# Nanobody side chains on the helical face of YfcL

This site on the YfcL protein from Oceanospirillales posed a mixed chemical problem: a binder had to cover exposed aromatic and aliphatic side chains while accommodating the acidic residues around them. All structures and outcomes here were computed, with each verdict resting on a predicted interface and none on an assay.

Target sequence: MNPYQQQADSLYNHLITMESGAEPEQLFLCSYLLGHISLASAEQGDTAEQFDQQVEHSLNDAFKVDKLSEQDISDIRSLWHTLTETHT

Starting nanobody: EVQVVESGGGLVQPGGSLRLSCAASGFTFSPSIIIMAWYRQAPGNQHERVAIIDDDDRTSYPDSVKGRFTISRDNAKNTGYLQMNSLKSEDTAVYYCARFDVLIGERAIFFYWGQGTQVTVSS

Predicted structure:
Amino acid sequence: MNPYQQQADSLYNHLITMESGAEPEQLFLCSYLLGHISLASAEQGDTAEQFDQQVEHSLNDAFKVDKLSEQDISDIRSLWHTLTETHT
Amino acid sequence: EVQVVESGGGLVQPGGSLRLSCAASGFTFSPSIIIMAWYRQAPGNQHERVAIIDDDDRTSYPDSVKGRFTISRDNAKNTGYLQMNSLKSEDTAVYYCARFDVLIGERAIFFYWGQGTQVTVSS
């Protein structure tokens, strides 16, 4: 499995674990981010860094059109940062 | 195509109550997990999440509405509800329903927004 798909699987599995027992807000944040990880997993790439960049692009586009609050956007970005720092 | 439609908005006096409904239709699949939320946006402001309910019927509310708003759902009807009591002029906004469907076996997640319903609290 190439590094692009390995990163996709790693981040997906980590977020699924975090959803176990999560409070409603964290469940929502994790599920939103999982949706973008799933979209990026359908794209092609070679490296873990390319995967992370694809997710970030997808999130930035979605933040322009989704009706999320500024707090939701901040929390999703914080979750993403923490997640990618752990798996870098 | 899955659609989410809000209803129940209107004009109400301060201290009054409204019940919003959020009807979802057009499904070609059965999701594993359903999360529903309500957001609102007043003119010139950002969107604010005012209620969320998870698949275990656990709920959460920001302090601005806690104790006044109650989210609920009826999965058999694919419908969510927001009961709004003790309404204040600050609650005037367009209210949007959000529905989030998780298909665990397919690693697929779908997020749907309604078009909004206007709530106006004015004397």
């Amino acid at each position: 499995m190439n590094p692009y798909q390995q990163q996709a699987d790693s981040l997906y599995n980590h977020l699924i674990t975090m959803e176990s027992g999560a409070e409603p807000e964290q469940l929502f944040l994790c599920s939103y981010l999982l949706g973008h990880i799933s979209l990026a997993s359908a794209e092609q790439g070679d490296t873990a860094e390319q995967f992370d960049q694809q997710v970030e692009h997808s999130l930035n586009d979605a933040f322009k059109v989704d009706k999320l609050s500024e707090q939701d956007i901040s929390d999703i970005r914080s979750l993403w940062h923490t997640l990618t720092e752990t798996h870098t | 195509e899955v659609q989410v439609v809000e209803s129940g908005g209107g004009l109400v006096q301060p201290g009054g109550s409204l019940r919003l409904s959020c009807a979802a239709s057009g499904f070609t699949f059965s999701p594993s997990i359903i999360i529903m939320a309500w957001y609102r946006q007043a003119p010139g402001n950002q969107h604010e999440r005012v209620a969320i309910i998870d698949d275990d019927d656990r709920t959460s509310y920001p302090d601005s509405v806690k104790g006044r708003f109650t989210i609920s759902r009826d999965n058999a009807k694919n419908t969510g509800y927001l009961q709004m009591n003790s309404l204040k002029s600050e609650d005037t906004a367009v209210y949007y329903c959000a529905r989030f469907d998780v298909l665990i076996g397919e690693r697929a997640i779908f997020f749907y927004w309604g078009q909004g319903t206007q709530v106006t609290v004015s004397s």

Numbering is sequential along each chain and follows no antibody scheme. Each variant was made from the best design so far, called the template. Changed residues are always the binder's, and their contact partners the target's.

## CDR2 and the aromatic patch

D54W replaced a CDR2 aspartate that lay against target P24 and L27. The change seemed to hurt predicted binding badly. The complex could not be modelled with confidence, so crowding by the large indole was only a possible explanation.

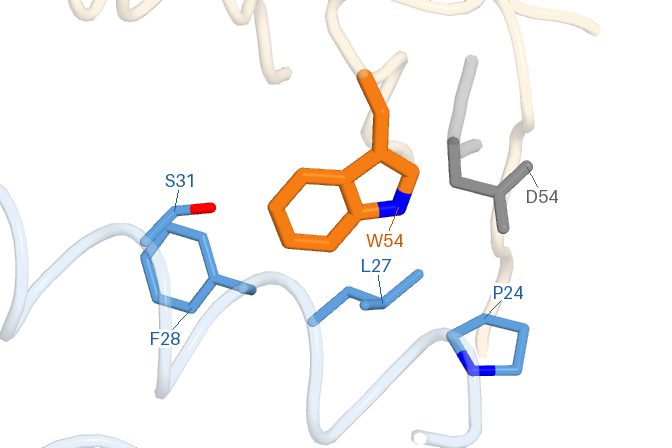
D54W near target P24, L27 and F28, with the old side chain gray, the new one orange and target residues blue. Here and below, any dashes link polar atoms that lie close in one sampled model; the discussion ignores those that don't recur across predictions.

F111L changed a CDR3 phenylalanine that rested on target F28 and Y32. The resulting complex was likely tighter than the template's, and F111L was carried forward. Leucine kept Y32, while binder I35 gained target F28 and binder I52 gained target E25. The smaller side chain may have let neighbouring surfaces settle closer.

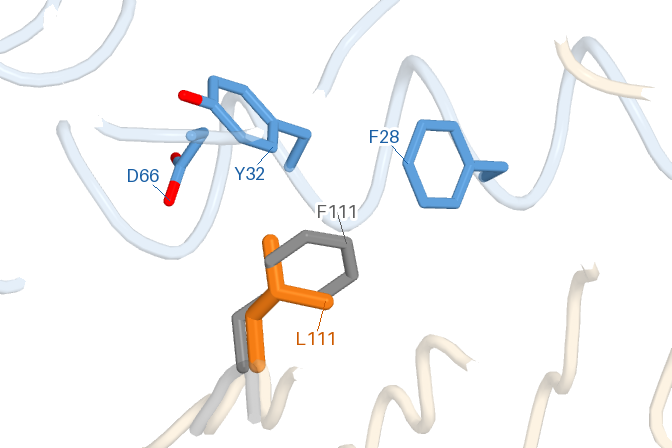
F111L beside target F28, Y32 and D66.

D54Y returned to the aspartate beside target P24 and L27. The variant was predicted to bind far less strongly than the template. Tyrosine touched P24 and E25, but binder I52 lost both, and binder S60 lost its hydrogen bond to E25. As with tryptophan, a bulky ring probably disturbed the seating of CDR2.

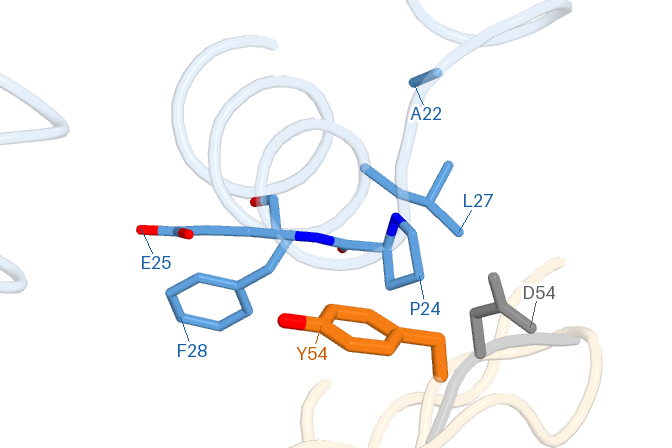
D54Y among target P24, E25 and L27.

R58H replaced a CDR2 arginine that hydrogen-bonded to the target's A22 backbone, touched E23 and P24, and formed a salt bridge with E23. The change seemed to do nothing to predicted binding. Histidine kept only P24, suggesting that the polar contacts added little.

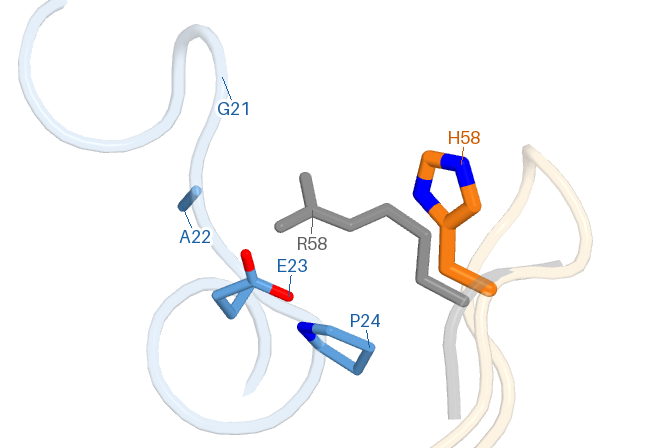
R58H beside target A22, E23 and P24.

## CDR3 along the helices

R107G removed a CDR3 side chain that paired with target D9, lay against Y12 and hydrogen-bonded to N13; the residue's backbone bonded to S38. The complex was likely looser than the template's. Glycine only grazed S38, and binder D54 lost target L27. Lost packing and a more flexible backbone could both have contributed.

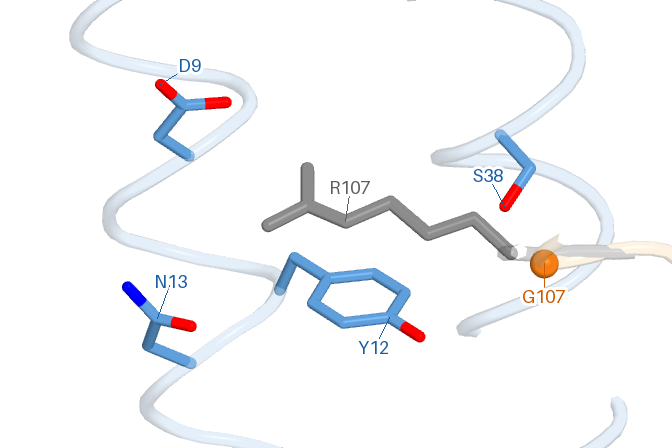
R107G near target D9, Y12, N13 and S38.

I104R+I109A changed two CDR3 isoleucines: I104 had brushed target Y12, and I109 had rested on L34 and G35. The variant was predicted to bind far more strongly and became the template. R104 formed a salt bridge with E19, contacted I16 and made a backbone hydrogen bond to Y12. A109 kept L34, while binder D54 lost target L27. The new polar contacts or reduced crowding near G35 could explain the gain, but neither change was tested alone.

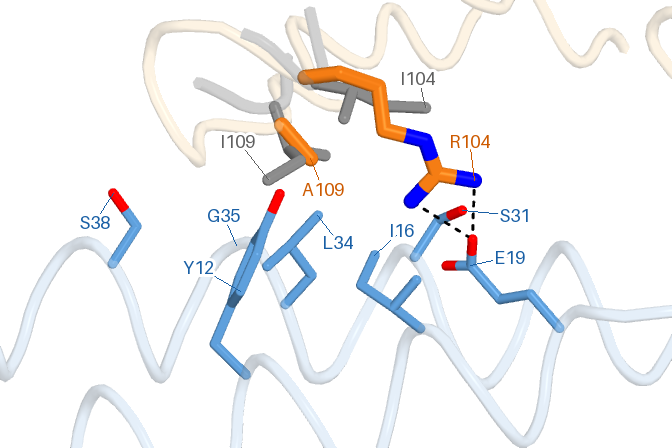
I104R+I109A with target Y12, I16, E19, L34 and G35.

L111Q put an amide in place of the leucine against target Y32. The change appeared to hurt modelled binding. Glutamine still reached Y32, but binder F100 lost target S31 and Y32. A polar group probably supported this hydrophobic cluster less well.

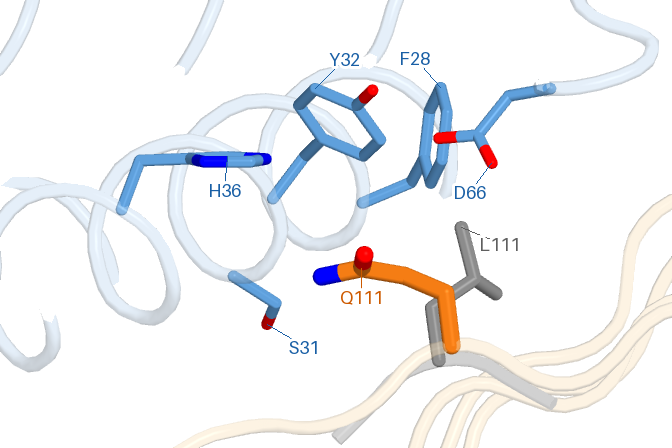
L111Q near target F28, S31 and Y32.

## The polar rim

R58Y replaced the arginine that touched target P24 and bonded to the A22 backbone. The complex was likely no tighter or looser than the template's. Like histidine, tyrosine retained P24 alone, again suggesting that the hydrogen bond was dispensable.

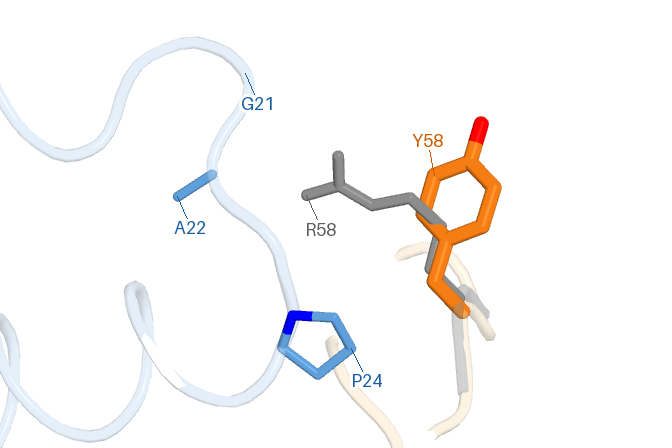
R58Y beside target G21, A22 and P24.

I33R changed a CDR1 isoleucine in marginal contact with target L27. The variant was expected to bind about as strongly as the template. Arginine formed a salt bridge with E19, and binder D54 regained target L27. The new ion pair may have added little because binder R104 already engaged E19.

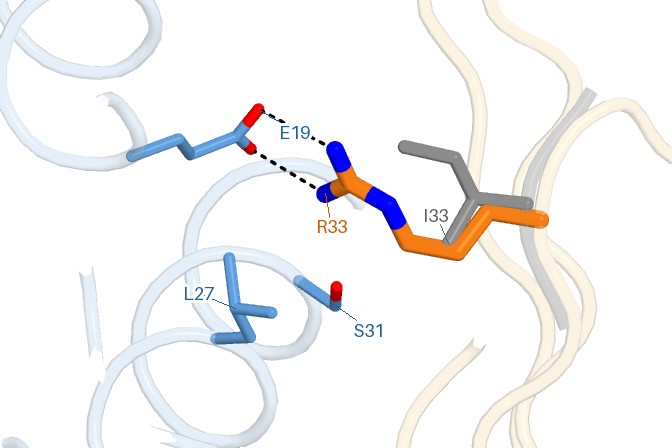
I33R near target E19, L27 and S31.

R104S+R107Y replaced the arginine contacting target Y12, I16 and E19, together with the one contacting D9, Y12 and S38. The pair seemed to hurt predicted binding. Serine merely brushed Y12, while tyrosine kept Y12 and the backbone bond to S38. Losing the salt bridges to E19 and D9 together may have mattered, but the cost could not be assigned to either change.

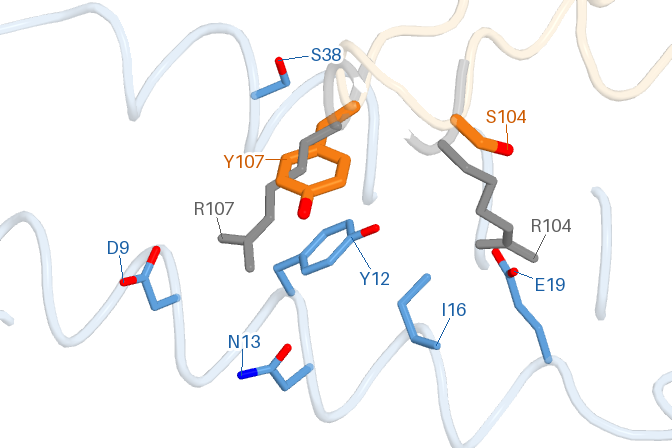
R104S+R107Y with target D9, Y12, E19 and S38.

## The central patch and its flanks

F100L changed a CDR3 phenylalanine lying against target F28, S31 and Y32. The complex was likely tighter than the template's, and F100L was carried forward. Leucine kept F28 and S31 but gave up Y32. The contacts alone did not explain the gain, though a smaller hydrophobe may have fitted more easily.

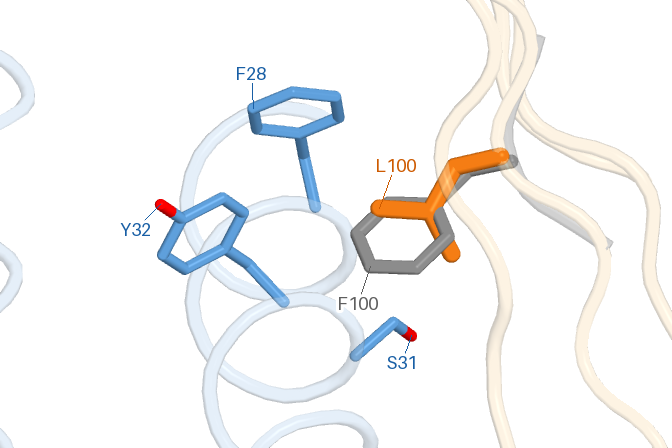
F100L against target F28, S31 and Y32.

D54M+L100Q altered the aspartate beside target P24 and the leucine on F28 and S31. The variant was predicted to bind far less strongly than the template. Methionine reached P24 and L27, whereas glutamine lost F28 and scarcely met S31. Either polarity at the centre or a long side chain at position 54 could have been responsible.

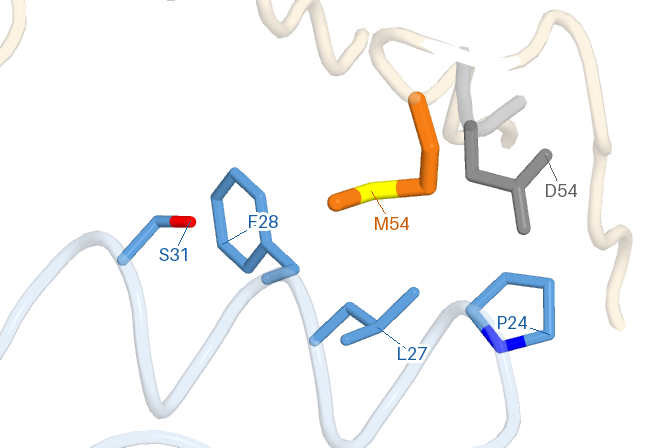
D54M near target P24, L27, F28 and S31.

R104F replaced an arginine whose contact in this template was the salt bridge to target E19. The change seemed to leave predicted binding where it was. Phenylalanine leaned on I16 instead, perhaps trading an ion pair for nonpolar contact.

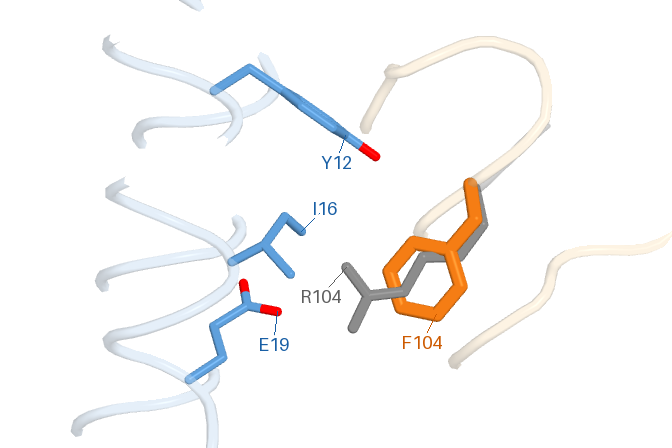
R104F beside target Y12, I16 and E19.

I35Y+R58I changed the CDR1 isoleucine on target L27 and F28, along with the arginine at target A22 and P24. The complex was likely about as tight as the template's. Tyrosine added S31 to the existing contacts, and I58 kept only P24. Binder R49 gained target E25 and binder D54 gained target L27, but the broader contact brought no evident benefit.

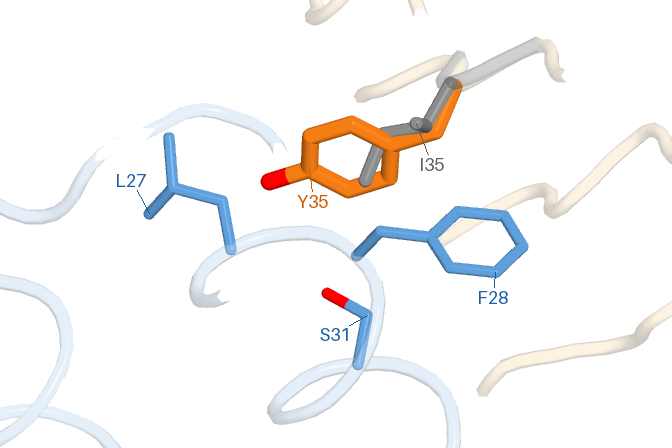
I35Y against target L27, F28 and S31.

T59F+R104A replaced a CDR2 threonine that grazed target P24 and the arginine paired with E19. The variant was computed to bind about as strongly as the template. Phenylalanine stayed at the fringe of P24, and alanine only brushed Y12. Unless the changes offset each other, the E19 salt bridge contributed little.

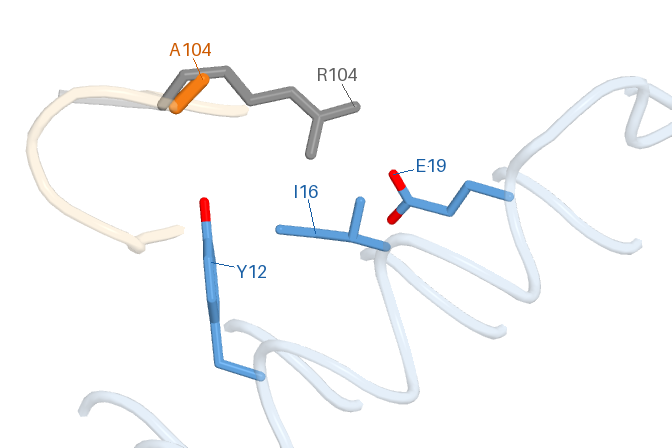
R104A near target Y12, I16 and E19.

R107K exchanged the arginine contacting target D9, Y12 and S38 for another cation. The change appeared neutral for predicted binding. Lysine lost the D9 salt bridge but preserved the Y12 contact and the backbone bond to S38. These features, which glycine had lacked, probably mattered more than direct pairing with D9.

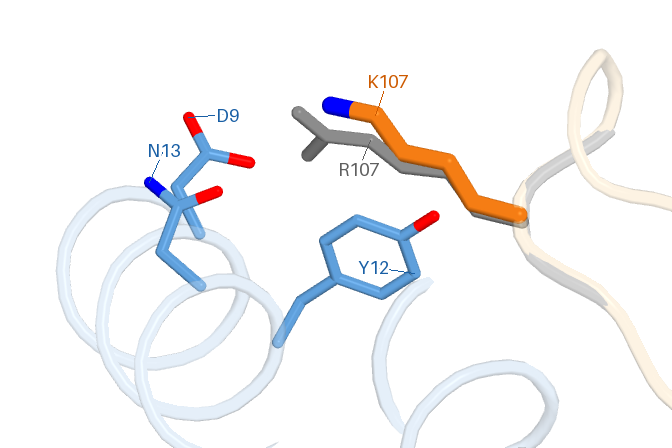
R107K beside target D9, Y12 and N13.

R104L again removed the arginine paired with target E19. The complex was likely no different in strength from the template's. Leucine made only glancing contact with Y12 and I16, further suggesting that this template depended little on the side chain at 104.

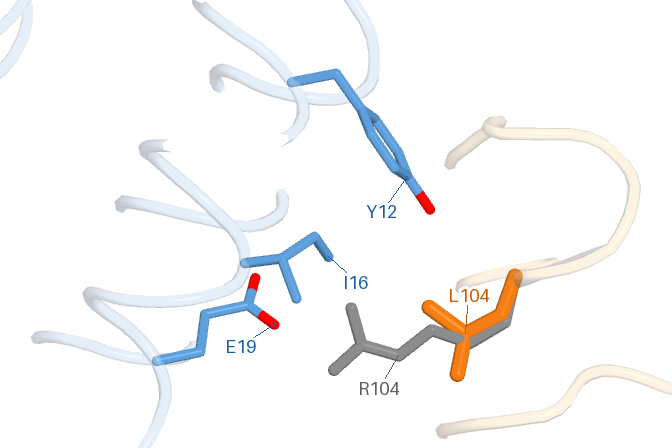
R104L near target Y12, I16 and E19.

D54V placed a small branched residue where aspartate touched target P24. The variant was predicted to bind about as strongly as the template. Valine contacted P24 and L27, and binder Y39 gained target K67. Size therefore seemed more important than charge at this position.

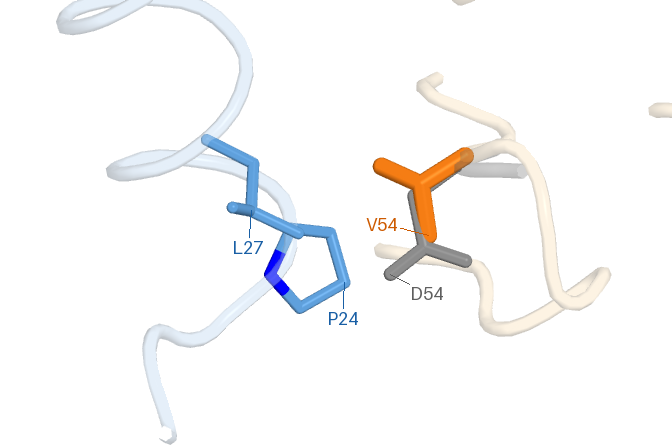
D54V beside target P24 and L27.

## The interface as a whole

The best design was F100L+I104R+I109A+F111L. Its interface was modelled with confidence, and its predicted binding was far better than that of the starting nanobody.

Final sequence: EVQVVESGGGLVQPGGSLRLSCAASGFTFSPSIIIMAWYRQAPGNQHERVAIIDDDDRTSYPDSVKGRFTISRDNAKNTGYLQMNSLKSEDTAVYYCARLDVLRGERAAFLYWGQGTQVTVSS

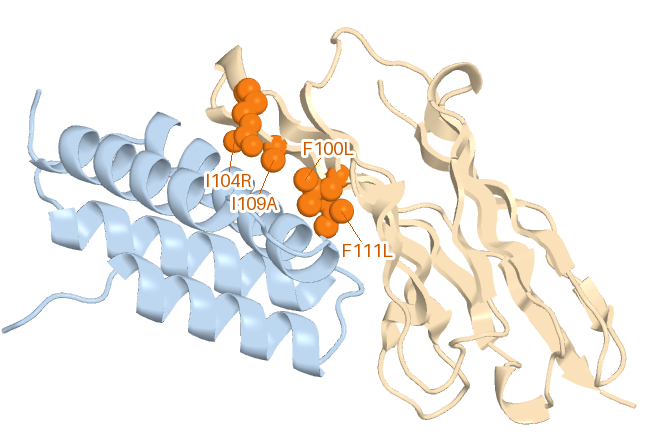
The final complex, with the target pale blue, the binder pale orange and side chains that differ from the start as orange spheres.

The predictions favored moderately sized hydrophobes over target F28, S31 and Y32. Leucine outperformed phenylalanine at binder positions 100 and 111, while glutamine fared worse at 111 and belonged to a much poorer pair at 100. They also favored R104 together with A109. The later tolerance at 104 pointed toward the small residue at 109 as the source of that gain, though only by inference.

At binder 107, the favored residues were arginine and lysine, long cations that lay along target Y12 and kept the backbone bond to S38. Position 54 suited a compact residue such as aspartate or valine, whereas 33 and 58 accepted the replacements tried. Binder framework residues Y39, Q46, H47, R49, Y96 and W113 met the target stretch from D66 to D72 but were never varied, so their preferences remained unknown. The predictions argued for avoiding large aromatics at 54, glycine at 107, polar side chains on the central patch and, tentatively, removal of the positive charges at 104 and 107 together.